Side-chain changes in a minibinder against a bacterial nucleotidyl transferase domain

The target was a bacterial polymerase nucleotidyl transferase domain-containing protein, possibly a single domain of a longer chain.

Target sequence: MTKIEIITYLKNKKDEFYKKYGITALGLYGSYARDEATSNSDVDIFYERDKNFELQSGLDFLNIGEKLADELKVSKVDFVSLDYMNPIVKHYAKKDFIYV

The site on the target combined a helix bearing Gly58, Leu59, Phe61, Leu62 and Glu66, strands bearing Asp44, Tyr47, Arg49, Asp78 and Val80, and the stretch from Tyr84 to Val89. The binder was a helical protein of 94 residues.

Starting binder sequence: GKEEKKVLKELKKKMEKAQKKLKKLWKENKDPEIVKPLSQGIEALEIAGYINSLDEWEKAVKKLEKYLKGVSPEAEKIVKQVKKSVKKAKKKLQ

Here is the predicted structure of the unmutated complex.
């Protein structure tokens, strides 16, 4: 799975994620965004969520990373909230951010 | 029922305590390999507030354990406390 294929996939998911989960921002970072990924690299996906959005299923939300890994045919997706990304880590990760 | 709602409410309070402990570890660390799983755990405990059955809580706890396995002794201790709380909650409803 290439960087462009992941970005295209996420762009196609954006509307569903907003309507179903209240996800208001979505993007790629990490080794795939830097064109440094190997076959063993995790796909690092960041998101923001409307905290006032009432989720119908918390478990479904918690399973998003695994569902994305299955659909993208990669071993692991890290689905990480920008709200809870450590400020020091976020400072360095922002260099890689590709919003969809 | 009424008793299940009361037990779930008490469980949510214990999860908020666990989340605060993870946030403390999160603030004390700079290593991306440690803070990323801590961030996932913190969000997981917040999202767990939308879980309305103990069976779904058990599944959510397995995900929390998977996130935090090997992160630190303190994080694993917090996972143990969360697992124990869910187990006690399930026992109360038996």
């Amino acid at each position: 799975m290439t960087k462009i294929e992941i970005i295209t996939y996420l762009k196609n998911k954006k509307d569903e994620f907003y309507k179903k989960y209240g996800i208001t921002a979505l993007g790629l970072y990490g080794s795939y965004a830097r064109d440094e990924a190997t076959s063993n690299s995790d796909v690092d996906i960041f998101y923001e969520r409307d905290k006032n959005f009432e989720l119908q299923s918390g478990l479904d939300f918690l399973n998003i990373g695994e569902k994305l890994a299955d659909e993208l045919k990669v071993s692991k997706v890290d689905f990480v909230s920008l709200d809870y990304m450590n400020p020091i880590v976020k400072h360095y990760a922002k260099k890689d951010f590709i919003y969809v | 029922g009424k008793e299940e709602k009361k037990v779930l409410k008490e469980l949510k309070k214990k999860m908020e305590k666990a989340q605060k402990k993870l946030k403390k570890l999160w603030k004390e660390n700079k290593d991306p390999e440690i803070v990323k799983p801590l961030s996932q755990g913190i969000e997981a405990l917040e999202i767990a507030g939308y879980i309305n059955s103990l069976d779904e809580w058990e599944k959510a706890v397995k995900k929390l354990e998977k996130y935090l396995k090997g992160v630190s002794p303190e994080a694993e201790k917090i996972v143990k406390q969360v697992k124990k709380s869910v187990k006690k909650a399930k026992k109360k409803l038996q």

The binder's second helix ran across the strands and the target's Tyr84, its first helix reached the region of target Asn86, and its third lay against the target helix. All structures and binding effects described here were predicted by a model, and none was measured. Each step mutated the template, meaning the best design so far, and was compared with it. Mutations always refer to the binder.

The first step, Glu56Trp, greatly reduced predicted binding. The glutamate, in the third helix, had rested against the target's Leu59. With tryptophan the model could not place the binder reliably, so the new contacts were unknown. The bulky ring may have been hard to accommodate there.

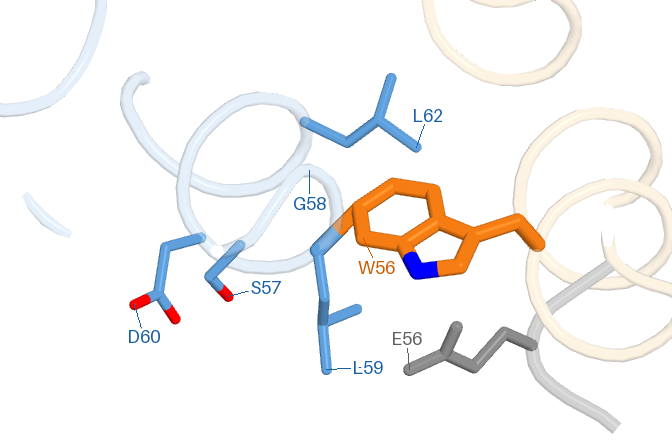
Glu56Trp near target Gly58, Leu59 and Leu62, with the old side chain in gray, the new one in orange and target residues in blue. These views use one predicted model apiece and draw its polar contacts as dashes; only those that persist from model to model count as bonds in the text.

Ile42Val, in the second helix, was inferior by the score. Both side chains touched the target's Tyr84, but valine, one carbon smaller, presumably covered the ring less well. Binder Trp26 also lost its contact with target Pro87 and a backbone hydrogen bond to target Asn86.

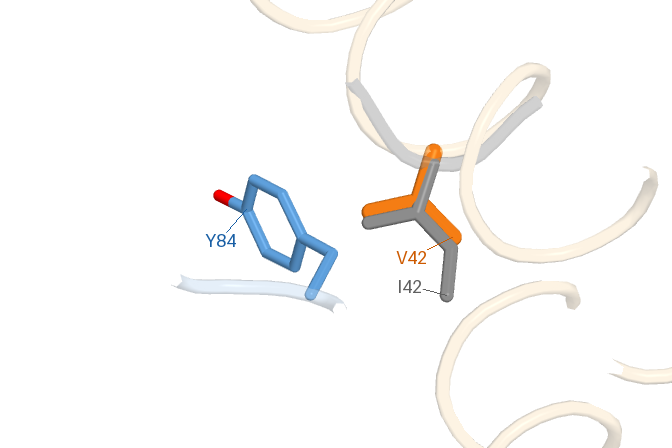
Ile42Val beside target Tyr84.

Val35Asp and Ser39Ala together improved predicted binding, and the double mutant became the template. In the second helix, Asp35 kept the valine's contacts with target Asn86 and Val89 and added a hydrogen bond to the Asn86 backbone. Ala39 gave up the serine's hydrogen bond to the backbone of target Tyr84 but stayed against that residue. A carboxylate is well suited to an exposed backbone amide, although the gain could not be assigned to either mutation alone.

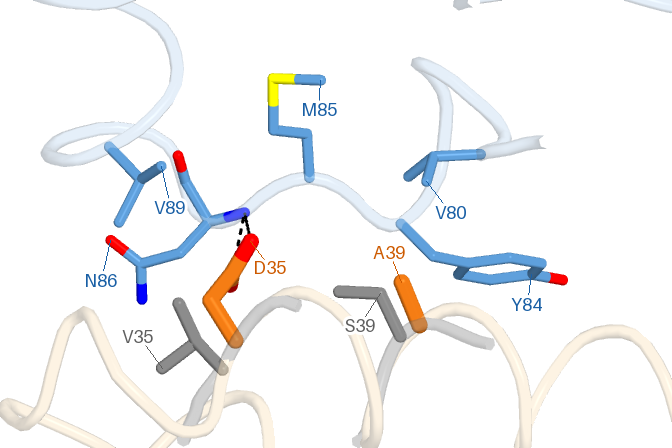
Val35Asp and Ser39Ala with target Val80, Tyr84, Met85, Asn86 and Val89.

With Asp35Glu, the binder was less likely to bind, by the model. Glutamate made the same backbone hydrogen bond and touched the same target residues, Asn86 and Val89. The contacts did not explain the decline, though a longer, more flexible side chain may cost more to hold in place.

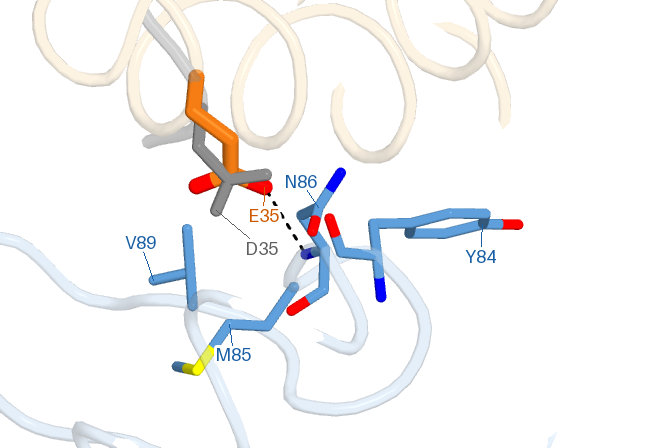
Asp35Glu near target Asn86 and Val89.

Tyr50Ala was superior by the score and was carried forward. The tyrosine, in the second helix, had lain against target Glu54 and Leu55 and formed hydrogen bonds to the backbone at Phe53 and Gly58. Alanine made no lasting contact. Meanwhile binder Trp26 recovered contacts with target Met85 and Pro87 and its backbone hydrogen bond to Asn86, all lost with the previous template. Removing the ring may have let the binder settle better at that far end of the site.

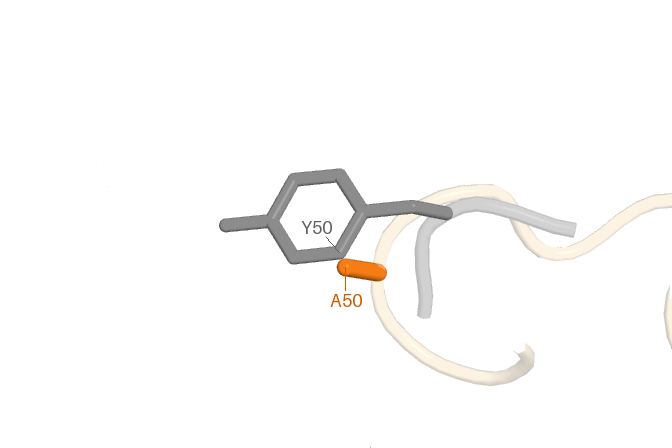
Tyr50Ala, with the old binder laid onto the new pose and no target residue close enough to be drawn.

Predicted binding fell sharply with Glu43Asp. The glutamate, midway along the second helix, had formed a salt bridge with target Arg49 and a hydrogen bond with Tyr47. Aspartate kept the hydrogen bond and a contact with target Tyr84 but no longer reached the arginine. Since the charge was the same, side-chain length appeared to be decisive.

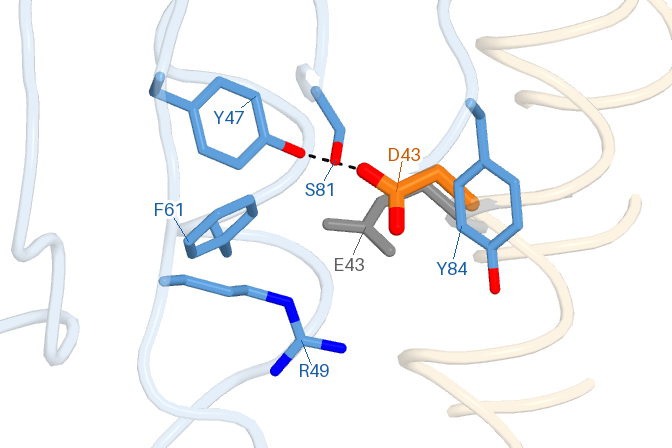
Glu43Asp among target Tyr47, Arg49, Phe61, Ser81 and Tyr84.

At the next position, Ala44Met reduced predicted binding. Methionine touched target Leu62, as alanine had. Binder Ile47 gained a contact with that leucine but lost one with target Arg49, and binder Glu56 lost a hydrogen bond to the backbone of target Gly58. The longer side chain may have shifted the binder along the target helix.

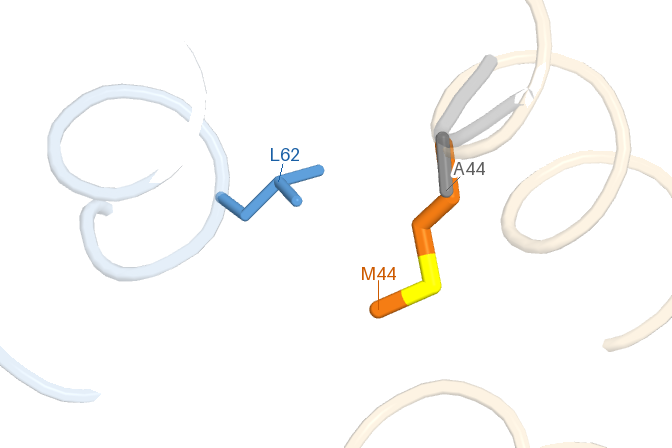
Ala44Met beside target Leu62.

The combination of Ala39Val and Ala60Gly was far inferior by the score. Val39 still met target Tyr84, while Gly60, in the third helix, lost the alanine's faint contact with target Leu62. Binder Trp26 and Asp35 both lost hydrogen bonds to target Asn86. Crowding by the branched valine and loosening of the helix by glycine were both plausible causes.

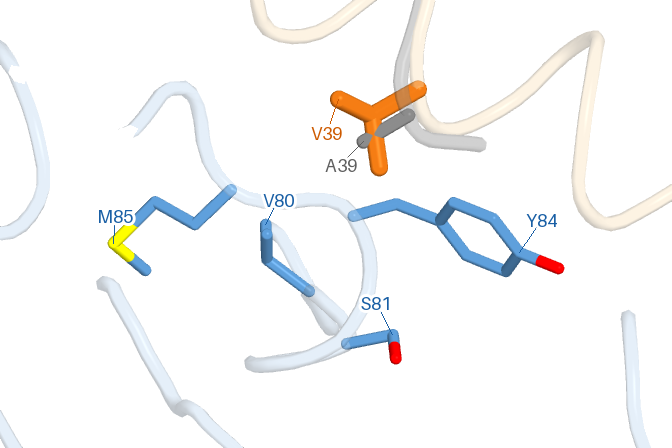
Ala39Val with target Val80, Ser81, Tyr84 and Met85.

Trp26Gln made the binder more likely to bind, by the model, and gave the new template. The tryptophan, in the first helix, had spread over target residues Tyr84 to Pro87. Glutamine gave up most of that surface but kept the hydrogen bond to the Tyr84 backbone and the backbone hydrogen bond to Asn86. This suggested that polar pairing mattered more here than aromatic bulk. The gain came even though binder Glu46 lost its salt bridges with target Arg49 and Lys51, and binder Glu33 approached the like-charged target Asp42.

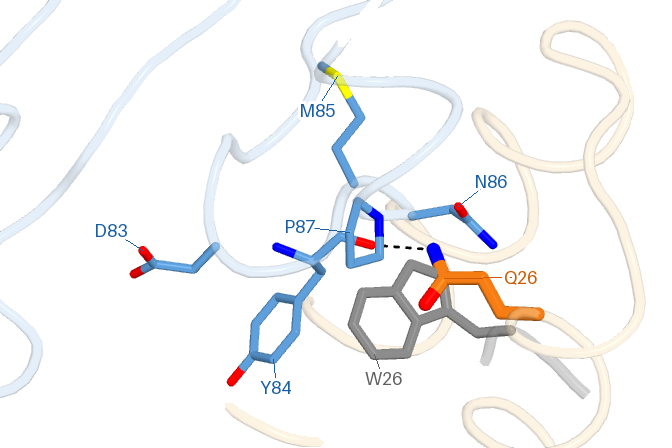
Trp26Gln along target Asp83, Tyr84, Met85, Asn86 and Pro87.

Ala60Met was inferior to this template by the score. Alanine had grazed target Leu62, and methionine only brushed Leu59 and Leu62. Binder Glu56 lost its hydrogen bond to the backbone of target Leu59, so the added bulk seemed to disturb a neighbor while burying little itself.

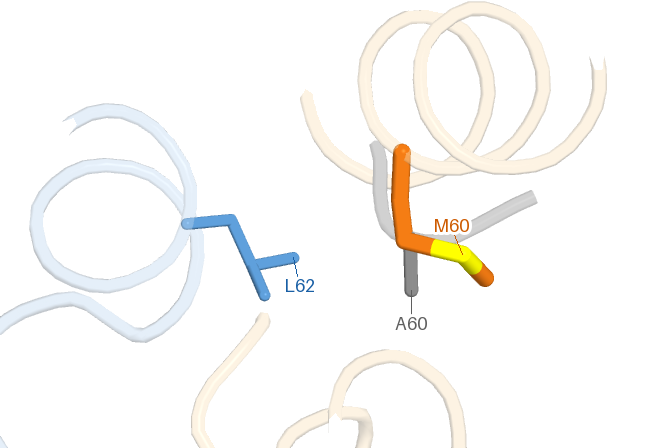
Ala60Met beside target Leu62.

Lys30Thr left predicted binding essentially unchanged and was not retained. Both residues, in the loop after the first helix, rested on target Ile88. That contact apparently required neither the length nor the charge of lysine.

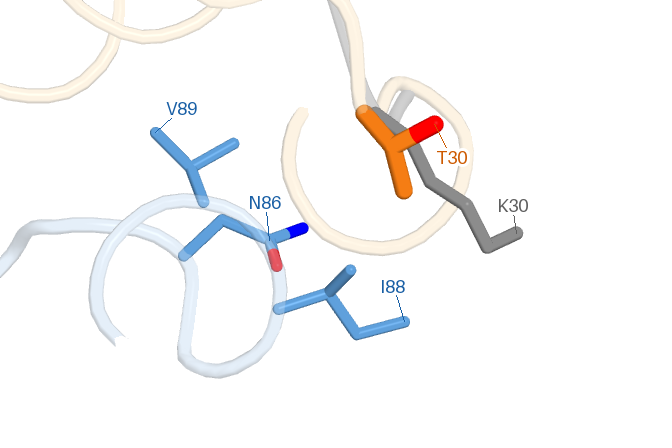
Lys30Thr near target Asn86, Ile88 and Val89.

When Lys30Thr was combined with Ile42Leu, the design was again comparable to the template by the score, and neither mutation was kept. Thr30 met target Ile88 as before, and Leu42 took over the isoleucine's contact with target Tyr84. Given the earlier result with valine, position 42 appeared more sensitive to size than to the pattern of branching.

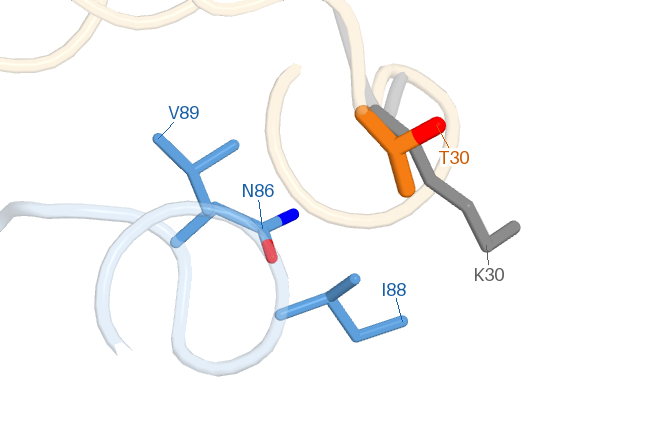
Lys30Thr, from the double mutant, near target Asn86, Ile88 and Val89.

Gln19Lys had no appreciable effect on predicted binding. The glutamine, in the first helix, had been in marginal contact with target Tyr84, and lysine made no steady contact at all. The position seemed peripheral, and the template kept its glutamine.

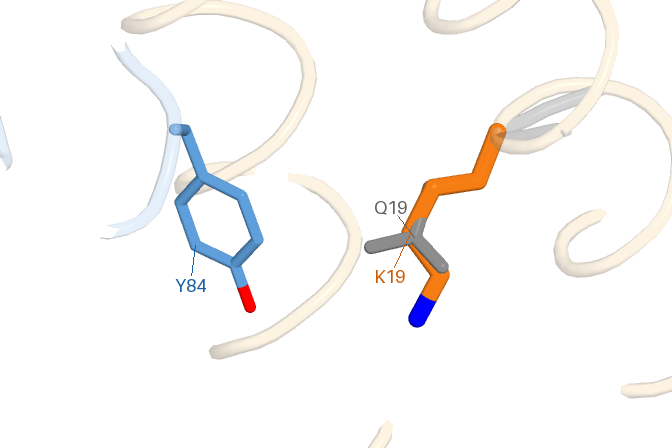
Gln19Lys and target Tyr84.

Glu56Asp with Ser85Tyr reduced predicted binding. In the template, Glu56 formed hydrogen bonds to the backbone of target Gly58 and Leu59, whereas the shorter aspartate reached only Gly58. Binder Lys63 also lost its contact with target Leu59 and its hydrogen bond to the Leu62 backbone. Position 85, in the fourth helix, stayed clear of the target with either residue. This pointed toward Asp56, although an indirect effect of the tyrosine was not excluded.

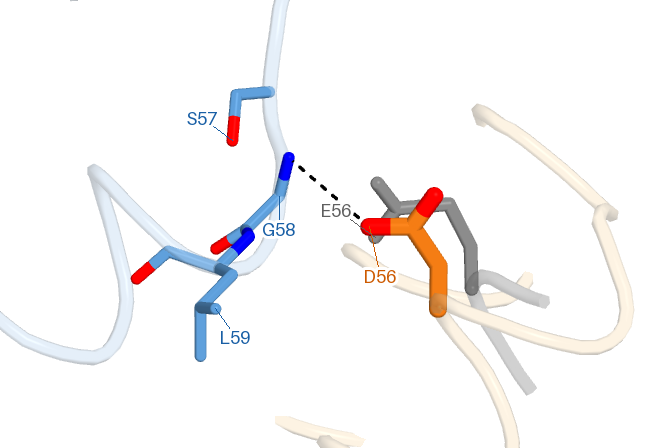
Glu56Asp with target Ser57, Gly58 and Leu59.

A design carrying Ala39Leu and Tyr67Phe was less likely to bind, by the model. Leu39 extended the alanine's contact with target Tyr84 to include Val80 and Met85. Phe67, in the third helix, lacked the hydroxyl that had bonded to the backbone of target Leu62 and only skimmed that residue. Either the missing bond or crowding at position 39 could have been responsible.

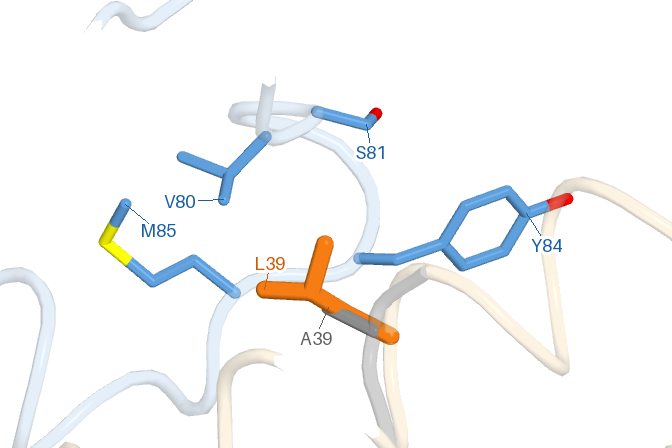
Ala39Leu with target Val80, Ser81, Tyr84 and Met85.

Ile47Val with Glu56Asp produced a large drop in predicted binding. Val47, in the second helix, stayed against target Leu55, Gly58 and Phe61 and gained Leu62, but lost Arg49. Asp56 touched target Leu59 without forming either backbone hydrogen bond, and binder Tyr67 lost its bond to target Leu62. Shortening both side chains probably loosened the hold on the target helix, in proportions that remained unknown.

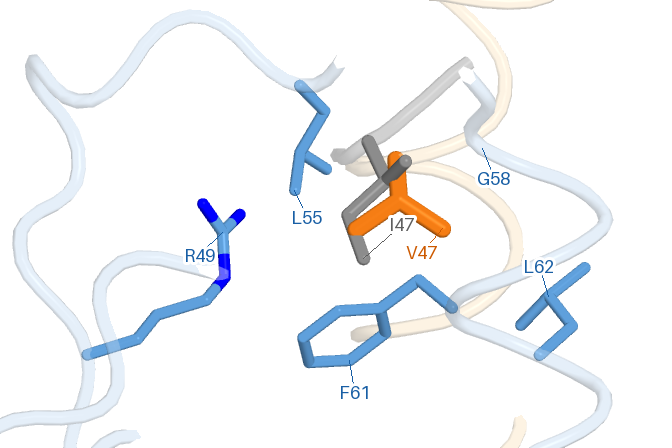
Ile47Val among target Arg49, Leu55, Gly58, Phe61 and Leu62.

Gln40Leu was markedly inferior by the score. Both residues, in the second helix, made only slight contact with target Asp78 and Phe79, which did not explain so large an effect. A nonpolar group may have been poorly suited to the neighborhood of the aspartate, and binder Glu43 and Ile47 both lost close contact with target Arg49.

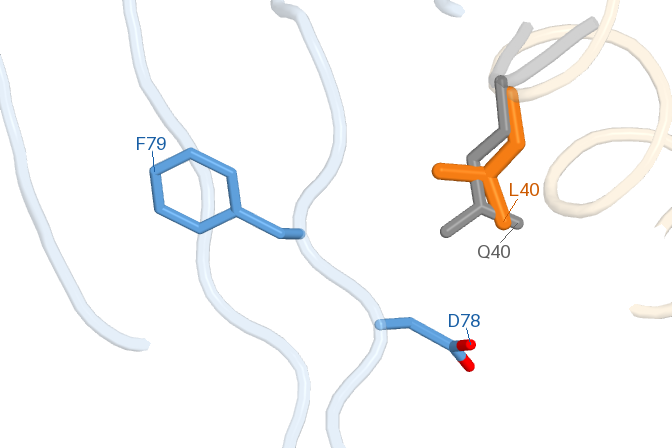
Gln40Leu near target Asp78 and Phe79.

Predicted binding was about the same after Gln26Asn, and the glutamine was retained. Asparagine lay less closely against target Asn86 but preserved the backbone hydrogen bond to it, along with the bond to the Tyr84 backbone. This supported the inference that position 26 served mainly as a polar partner.

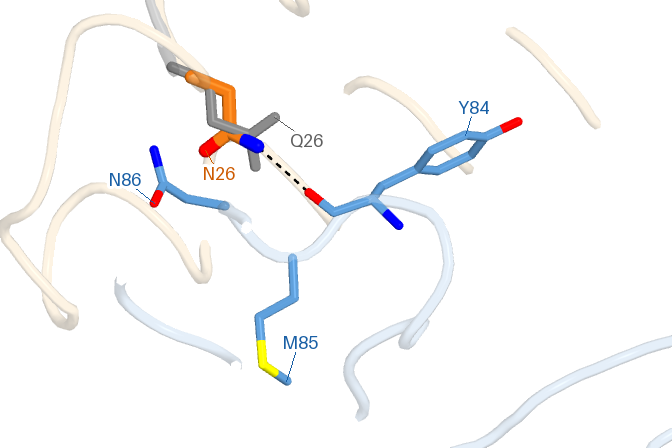
Gln26Asn with target Tyr84, Met85 and Asn86.

Lys30Leu and Glu56Ala together made the binder much less likely to bind, by the model. Leu30 kept the contact with target Ile88. Ala56 could not form the glutamate's hydrogen bonds to target Gly58 and Leu59 and only grazed the latter, while binder Glu43 lost its salt bridge with target Arg49. The tolerance of position 30 for threonine made Ala56 the likelier cause, but leucine was not tested alone.

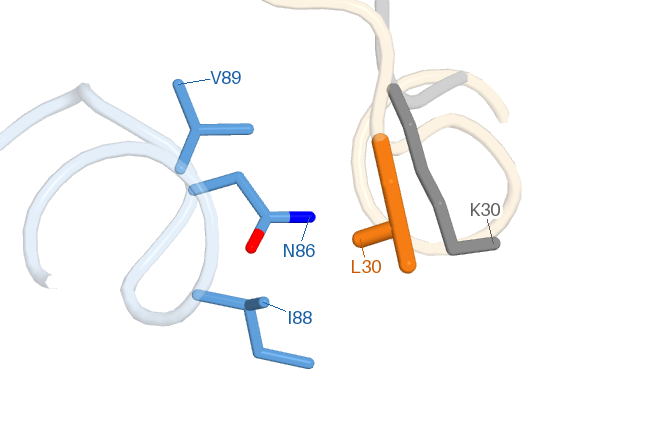
Lys30Leu near target Asn86, Ile88 and Val89.

The best design overall carried Trp26Gln, Val35Asp, Ser39Ala and Tyr50Ala. It was far superior to the starting binder by the score, and its interface was predicted with confidence.

Final binder sequence: GKEEKKVLKELKKKMEKAQKKLKKLQKENKDPEIDKPLAQGIEALEIAGAINSLDEWEKAVKKLEKYLKGVSPEAEKIVKQVKKSVKKAKKKLQ

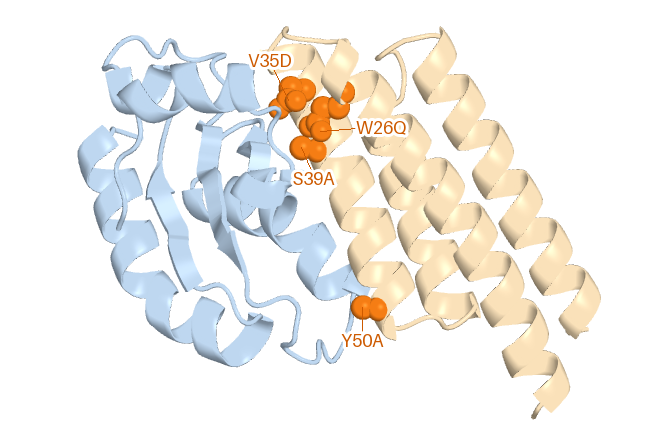
The whole final complex, with the target in pale blue, the binder in pale orange and side chains that differ from the start as orange spheres.

Taken together, the predictions favored polar side chains of suitable length at several points on this target. Binder Glu43 was long enough to reach target Arg49, and binder Glu56 bonded to the backbone of target Gly58 and Leu59. The target backbone from Tyr84 to Asn86 was best served by a modest amide at position 26 and by aspartate rather than glutamate at 35. Nonpolar contact came from isoleucine or leucine at 42 against target Tyr84, and from Ile47 against target Leu55 and Phe61. Binder Lys36 paired with target Asp44 and Asp78, and binder Lys63 and Lys66 with target Glu66, although these lysines were never varied.

The predictions also favored alanine at binder positions 44, 50 and 60 and glutamine over leucine at 40, with weaker support, from double mutants only, for Ala39 and Tyr67. Positions 19 and 30 tolerated some change. The changes they argued against were shortening the side chains at 42, 43 and probably 56, and adding bulk at 44, 56 or 60, beside the target helix.